# Shaping a minibinder for a sulfur carrier protein

The target is the sulfur carrier subunit of molybdopterin synthase from an Acidobacteriota bacterium.

Target sequence: MAIQILIPTPLRVYTDNQDTVEAEGSTVGELLANMTDQYTELRKHLYREDGKLRSFVNIYLNDDDIRYLDKEKTPVTSEDTVSIVPSVAGGGCL

The site includes helical residues Pro10, Leu11, Tyr14, Lys44 and His45, loop residues between Arg48 and Phe56, and the stretch from Pro86 to the terminal Leu94.

The binder has 64 residues and three helices, and begins without a reliably predicted position on the target.

Starting sequence: SNELAEEILDEKYKLEFLIMQNGLSMITYEMVENLIKMVEKSEDEEFKRDVMEFAKSVLELLAQ

Predicted complex (target, then binder):
């Protein structure tokens, strides 16, 4: 089941300049893992070596932040869209 | 340690995203100095050198 993943502008260099890519998976976590298998340089920008998402990377299922759902275990269907949204917290965070 | 390296990379990549989205107008010397302070704690000299080169390049751009 192929699902669309929206790629934020700064990461498109790692997805052959595509703003949307497709991957398969039944959960958000599986979907992102399969995508980063296709675009391996993207993996290091999204994931730490221990497999956790980096702290500034937010994932949305349609309009919902998956932190308020079941996180990486959140189910997905063919009509869903997953978005990668880096946190743009101003000042002090850096 | 490996955990320190990941914390440094989080901050470096966050800074890169901010630069790519907003340009240098949102970047302060303090942000870059905080990254330098973190990376100075690293015992991995190659990693430290690579991050320090990034930080130096940002400082040079800010000074223009």
């Amino acid at each position: 089941m192929a699902i669309q993943i929206l790629i934020p502008t700064p990461l498109r260099v790692y997805t052959d300049n595509q703003d949307t890519v497709e991957a398969e998976g039944s959960t958000v976590g599986e979907l992102l893992a399969n995508m980063t298998d296709q675009y391996t340089e993207l993996r290091k920008h999204l994931y730490r070596e221990d497999g956790k998402l980096r702290s500034f990377v937010n994932i949305y299922l349609n309009d919902d932040d998956i932190r308020y759902l079941d996180k990486e275990k959140t189910p997905v269907t063919s009509e869903d869209t997953v978005s990668i949204v880096p946190s743009v917290a101003g000042g002090g965070c850096l | 340690s490996n955990e320190l390296a990941e914390e440094i990379l989080d901050e470096k990549y966050k800074l890169e995203f901010l630069i790519m989205q907003n340009g240098l107008s949102m970047i302060t010397y303090e942000m870059v100095e905080n990254l330098i302070k973190m990376v100075e704690k690293s015992e991995d000299e190659e990693f430290k050198r690579d991050v320090m080169e990034f930080a130096k390049s940002v400082l040079e751009l800010l000074a223009q």

All structures and changes in binding described here come from computation, not experiment. Each mutant is made from, and compared with, the best design so far, called the baseline.

## 1. p.Glu11Arg/p.Lys14Glu/p.Glu16Met

What do two charge reversals and a new methionine do in helix 1?

Result: The mutant is superior by the score and becomes the baseline. The binder now has a defined position, with its Arg11 hydrogen-bonding to target Ser55, Glu14 resting against target Phe56, and Met16 grazing target His45. The three arrive together, so none can take sole credit.

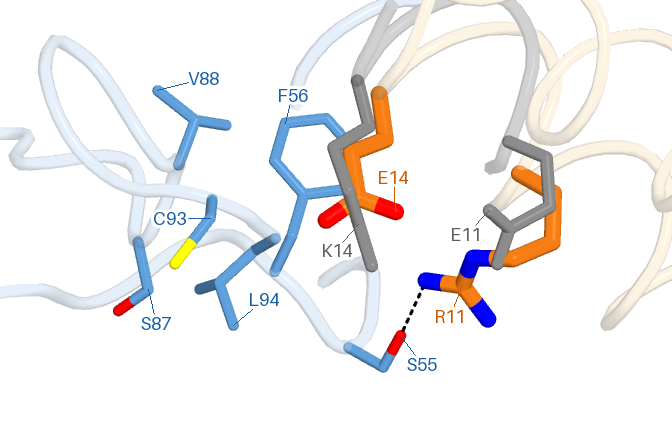
Binder p.Lys14Glu/p.Glu11Arg near target Ser55 and Phe56, with old side chains gray, new ones orange and target residues blue. Only one of the repeated predictions is pictured each time, with dashes for its possible hydrogen bonds; the description keeps to bonds found in a majority of the models.

## 2. p.Glu14Leu/p.Leu24Ile/p.Met31Ser

What if position 14 turns hydrophobic, a loop leucine becomes isoleucine, and helix 2 gains a serine?

Result: The combination is predicted to weaken binding greatly. The binder has no dependable placement. Of the replaced residues, only Glu14 steadily touches the target, at Phe56, making its replacement a plausible but unproven cause.

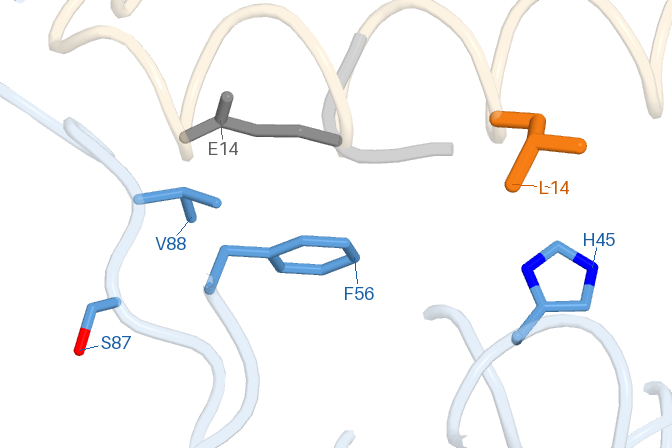
Binder p.Glu14Leu, overlaid on the baseline pose, near target His45, Phe56 and Val88.

## 3. p.Glu14His/p.Leu61Met

How does histidine fare at position 14, alongside methionine in helix 3?

Result: The pair is expected to enhance affinity and is carried forward. Binder His14 keeps the contact with target Phe56, adds Leu94 and hydrogen-bonds to the Ser87 backbone. Position 61 has no steady contact, so the gain probably comes from histidine, whose ring can both pack and hydrogen-bond.

Elsewhere, binder Leu15 and Met31 reach target Leu94, and binder Glu6 bonds to the target Asp50 backbone. Binder Arg11 and Phe17 lose their contacts with target Ser55 and Val88, respectively.

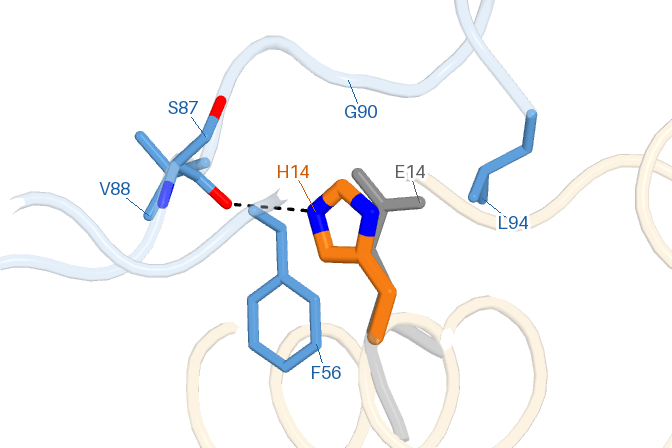
Binder p.Glu14His with target Phe56, Ser87 and Leu94.

## 4. p.Leu9Val/p.Phe17Ser/p.Leu18Ala

What happens when three side chains in helix 1 shrink?

Result: This is predicted to destabilize the complex severely. In the baseline, binder Phe17 lies against target Pro10, Leu11 and Pro86, Leu18 covers target Val88, and Leu9 only brushes target Arg54. The mutant finds no convincing fit, probably because it gives up nonpolar packing.

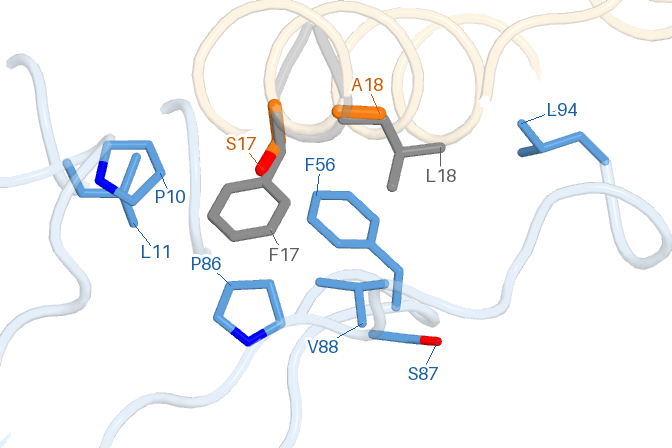
Binder p.Phe17Ser/p.Leu18Ala, overlaid on the baseline pose, near target Pro10, Leu11, Pro86 and Val88.

## 5. p.Phe17Leu/p.Leu18Glu

How do leucine and glutamate compare at these helix 1 positions?

Result: The mutant is far inferior by the score. Its placement is uncertain. Leucine may fill the space by target Pro10, Leu11 and Pro86 less well than phenylalanine, while glutamate would bring a charge beside nonpolar target Val88. Either could be responsible.

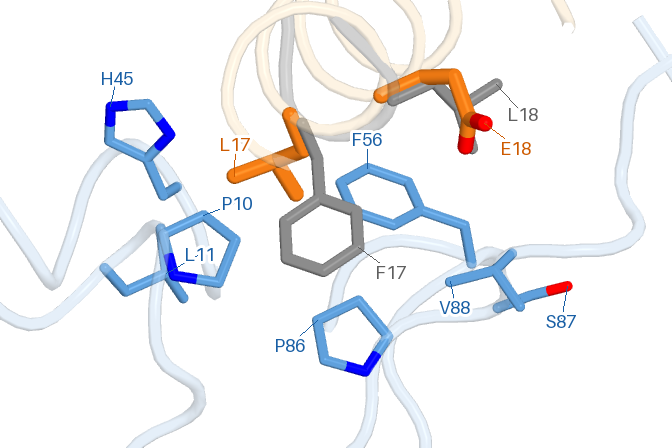
Binder p.Phe17Leu/p.Leu18Glu, overlaid on the baseline pose, near target Pro10, Pro86 and Val88.

## 6. p.Leu9Glu/p.His14Leu/p.Met31Ser

What follows from glutamate and leucine in helix 1, with serine in helix 2?

Result: The set is predicted to be highly damaging. No clear binding arrangement emerges. Leucine cannot reproduce the hydrogen bond from binder His14 to target Ser87, and serine probably lacks the reach of binder Met31 toward target Gly91 and Leu94. Mutant 2 shares both residues, so their effects remain entangled.

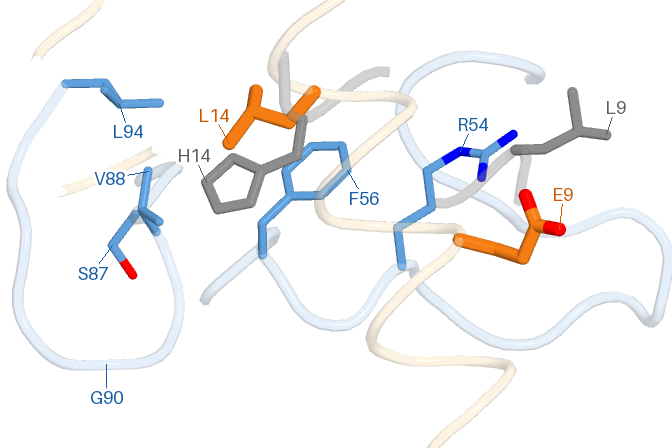
Binder p.His14Leu/p.Leu9Glu with target Arg54, Phe56 and Ser87.

## 7. p.Leu9Phe/p.Arg11Met/p.Tyr13His

How does helix 1 respond to phenylalanine, methionine and histidine?

Result: Together they are expected to reduce affinity sharply. Baseline Tyr13 sits against target Lys44, His45, Arg54 and Phe56, a surface that a smaller ring may cover poorly. Methionine also cannot replace the hydrogen bond from binder Arg11 to the target Leu94 backbone. The mutant's own contacts cannot be assigned reliably.

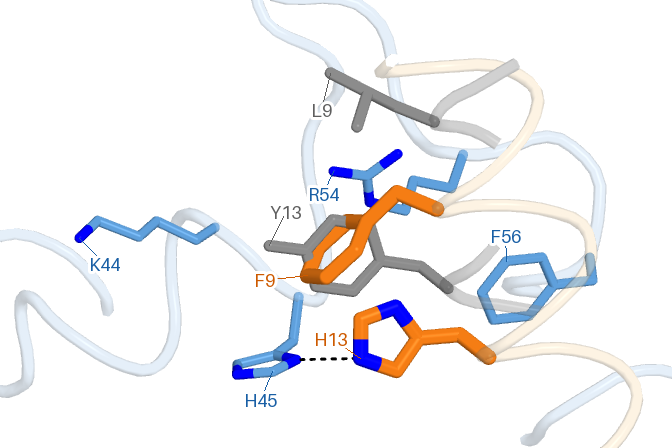
Binder p.Tyr13His/p.Leu9Phe with target Lys44, His45, Arg54 and Phe56.

## 8. p.Leu9Val/p.Arg11Asp/p.Met31Asp

What if helices 1 and 2 each gain an aspartate, and position 9 becomes valine?

Result: This mutant is markedly inferior by the score. It has no well-defined docking position. Baseline Arg11 and Met31 both lean on target Leu94, and short, charged aspartates are probably poor partners for that leucine. Valine, which favors helices less than leucine does, may contribute.

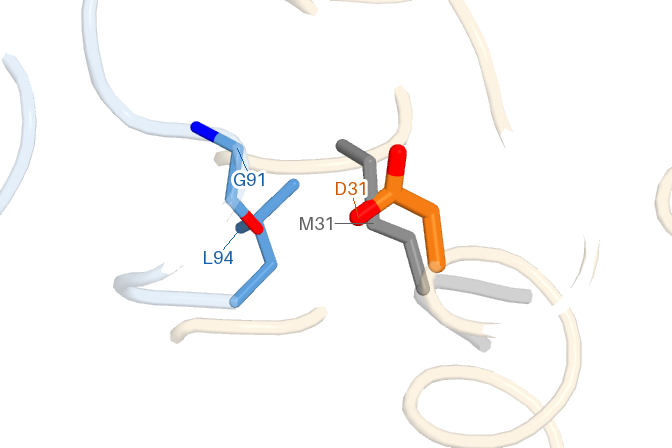
Binder p.Met31Asp, overlaid on the baseline pose, near target Gly91 and Leu94.

## 9. p.Gln21Asn/p.Glu53Ser

What comes of shortening a polar side chain in each of helices 1 and 3?

Result: The pair is predicted to be advantageous and joins the baseline. Binder Asn21 touches target Pro10, as glutamine does before it, and position 53 has no steady target contact in either form. The contacts do not explain the gain.

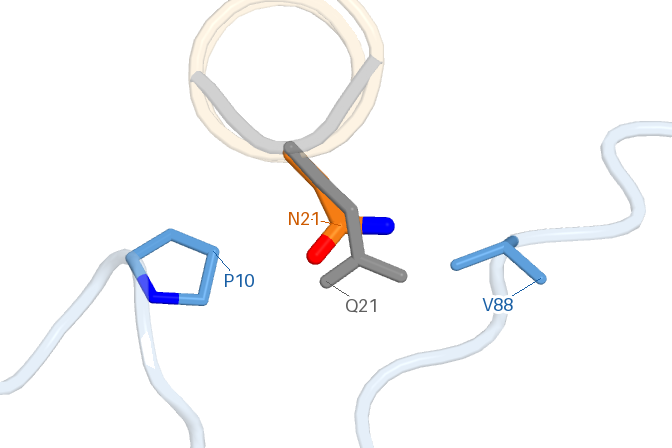
Binder p.Gln21Asn with target Pro10 and Val88.

## 10. p.Tyr13Gly/p.Leu15Ile/p.Phe17Arg

What if two aromatics in helix 1 become glycine and arginine, with isoleucine between them?

Result: The substitutions are predicted to weaken binding drastically. No trustworthy pose remains. Glycine removes the ring lying against target Lys44, His45, Arg54 and Phe56, while arginine would carry charge to nonpolar target Pro10, Leu11 and Pro86. Both seem costlier than reshaping binder Leu15 beside target Leu94.

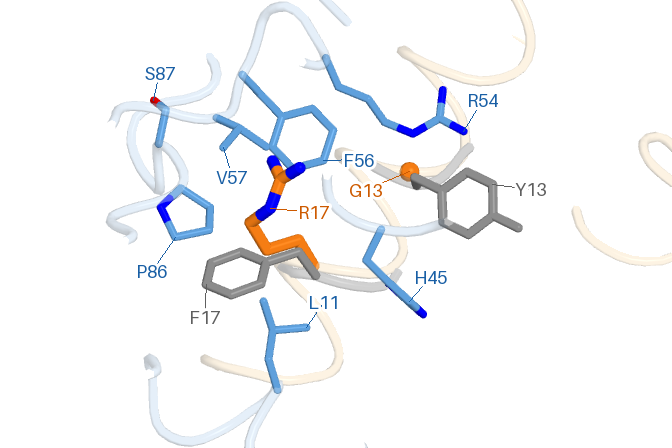
Binder p.Phe17Arg/p.Tyr13Gly, overlaid on the baseline pose, near target Leu11, His45, Phe56 and Pro86.

## 11. p.Tyr29Glu/p.Asp50Glu/p.Lys56Phe

What do two glutamates and a phenylalanine do in binder helices 2 and 3?

Result: They are predicted to stabilize the complex, and all three are kept. None of these positions steadily contacts the target, before or after. An effect on the binder's own fold is possible, but the contacts offer no explanation.

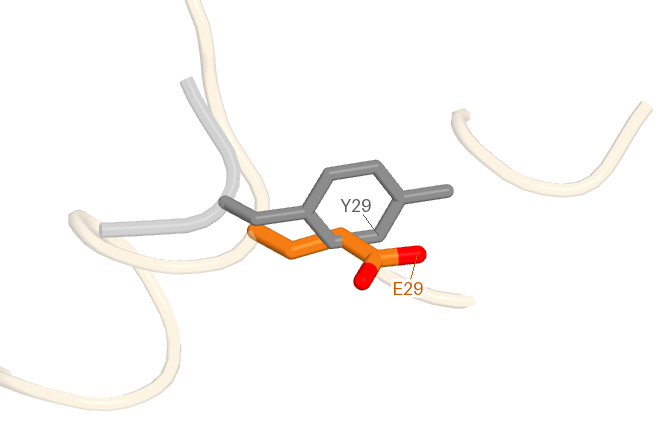
Binder p.Tyr29Glu, with no target residue near enough to draw.

## 12. p.Glu6Gln/p.His14Lys

How does a more positively charged helix 1 fare?

Result: The pair is expected to reduce affinity greatly. The binder's position becomes uncertain. Baseline Glu6 lies against target Arg48 and Glu49 and bonds to the backbone of Glu49 and Asp50. Glutamine removes a like charge near target Asp50 but may accept those bonds less well, and lysine may forfeit histidine's bond to target Ser87.

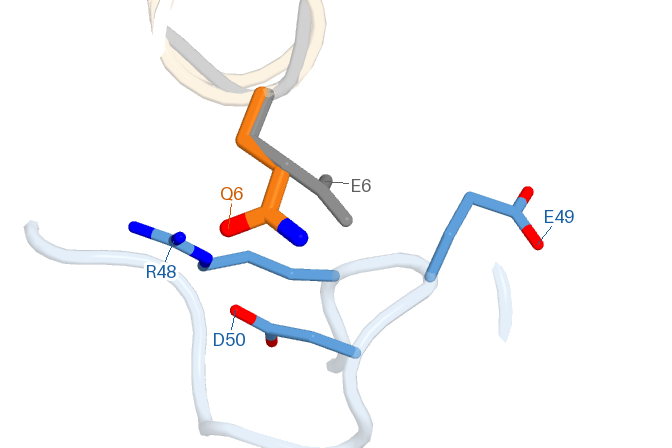
Binder p.Glu6Gln, overlaid on the baseline pose, near target Arg48, Glu49 and Asp50.

## 13. p.Tyr13Leu/p.His14Tyr/p.Met31Lys

What if tyrosine moves one place along helix 1, leaving leucine behind, while helix 2 gains lysine?

Result: The mutant is predicted to destabilize the complex substantially. It cannot be placed with confidence. Leucine lacks the broad face of binder Tyr13, tyrosine may be too long to bond with target Ser87, and lysine would put charge near target Leu94. Any of these could matter.

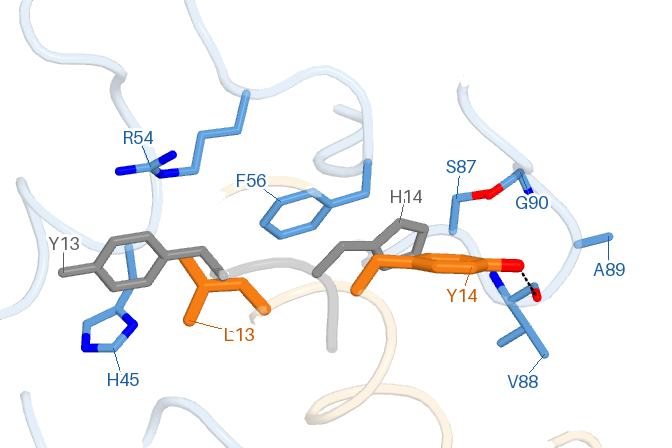
Binder p.His14Tyr/p.Tyr13Leu with target His45, Arg54, Phe56 and Ser87.

## 14. p.His14Lys/p.Asn21Gln

What happens when two helix 1 positions regain their starting residues?

Result: The mutant is far inferior by the score. It does retain a defined pose. Binder Lys14 touches target Phe56, Val88 and Leu94, but lacks histidine's contact with Gly91 and its bond to the Ser87 backbone. Binder Asp10 also loses its bond to the target Ser55 backbone.

Binder Met16 settles against target His45, and binder Glu3 no longer sits near the like charge of target Asp50, apparently without compensating. Since binder Gln21 still touches target Pro10, the lost hydrogen bonds are the likelier cause.

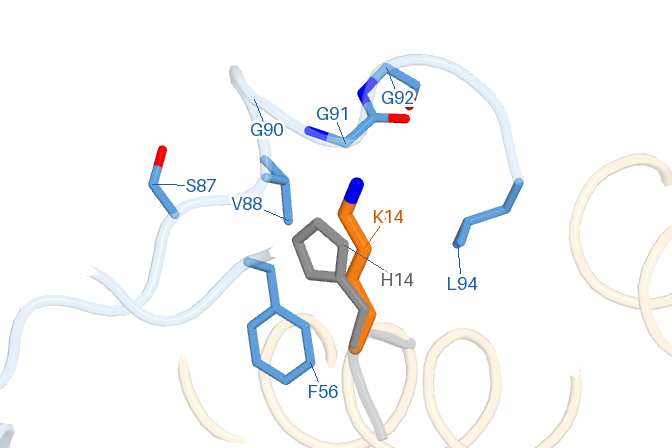
Binder p.His14Lys with target Phe56, Ser87, Val88 and Leu94.

## 15. p.Glu6Gln/p.Asp10Tyr

What is the effect of exchanging two helix 1 acids for neutral residues?

Result: The exchange is predicted to be very damaging. No settled pose is found. Baseline Asp10 forms a salt bridge with target Arg54 and hydrogen-bonds to both the backbone and side chain of Ser55. Bulky, uncharged tyrosine probably cannot sustain this network, though p.Glu6Gln may share the blame.

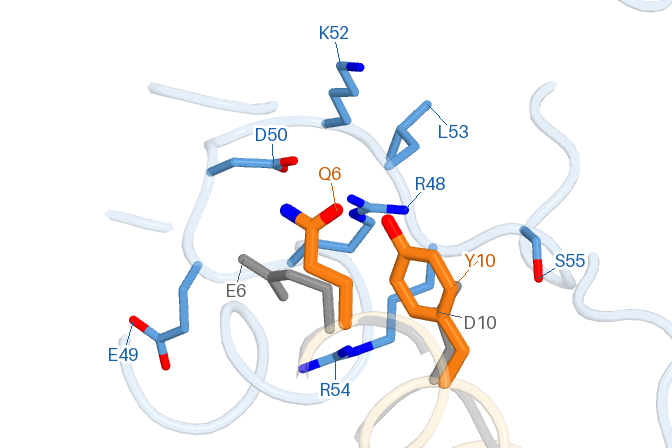
Binder p.Asp10Tyr/p.Glu6Gln, overlaid on the baseline pose, near target Arg48, Asp50, Arg54 and Ser55.

## 16. p.Glu3Tyr/p.Arg11Tyr/p.Met20Asn

How do two tyrosines and an asparagine perform along helix 1?

Result: They are predicted to weaken binding considerably. The binding geometry is left unresolved. Baseline Glu3 forms a salt bridge with target Arg48, and Arg11 bonds to the target Cys93 backbone. Losing these may matter more than replacing binder Met20, which only skims target Pro10, Leu11, Tyr14 and His45.

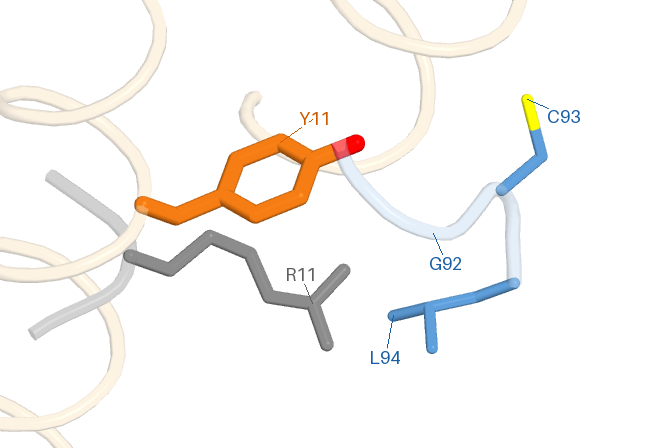
Binder p.Arg11Tyr with target Gly92, Cys93 and Leu94.

## 17. p.Glu6Lys/p.Asp10Glu/p.Phe17Tyr

What does a charge reversal do alongside two conservative substitutions in helix 1?

Result: The trio is expected to reduce affinity steeply. The binder lacks a credible placement. Lysine may be repelled by target Arg48, glutamate may overshoot target Arg54 and Ser55, and tyrosine would add a hydroxyl near nonpolar target Leu11 and Pro86. Their separate costs are unknown.

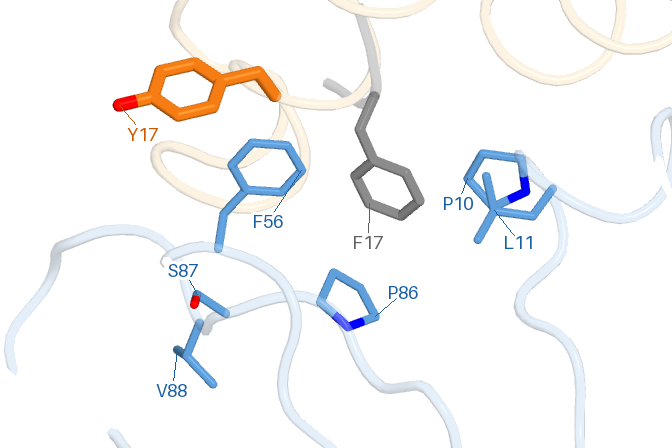
Binder p.Phe17Tyr with target Pro10, Leu11 and Pro86.

## What this target wants from a binder

The best design is mutant 11, which accumulates the substitutions retained from mutants 1, 3, 9 and 11. It is far superior to the start by the score, and its interface is confidently predicted.

Final sequence: SNELAEEILDRKYHLMFLIMNNGLSMITEEMVENLIKMVEKSEDEEFKREVMSFAFSVLEMLAQ

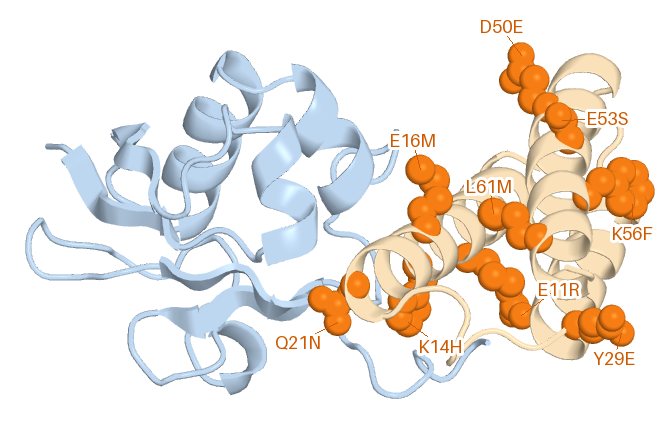
The final complex, with the target pale blue, the binder pale orange and side chains that differ from the start as orange spheres.

The predictions favor an interface carried by binder helix 1, beginning with an acidic stretch. Binder Glu3 pairs with target Arg48, Glu6 bonds to the target backbone at Glu49 and Asp50, and the short Asp10 engages target Arg54 and Ser55.

Further along, they favor three rings: Tyr13 against target Lys44, His45, Arg54 and Phe56; His14, which both packs against target Phe56 and bonds to the Ser87 backbone; and nonpolar Phe17 against target Pro10, Leu11 and Pro86. Around these, hydrophobic binder Leu18 covers target Val88, while Leu15 and Met31 meet target Leu94. The binder's long Arg11 reaches the target Cys93 backbone, and its Asn21 touches target Pro10.

The predictions disfavor shrinking the aromatics, placing charge against nonpolar patches, removing the acids, or exchanging His14 for leucine, lysine or tyrosine. Because every mutant combines substitutions, these preferences for individual positions remain inferences.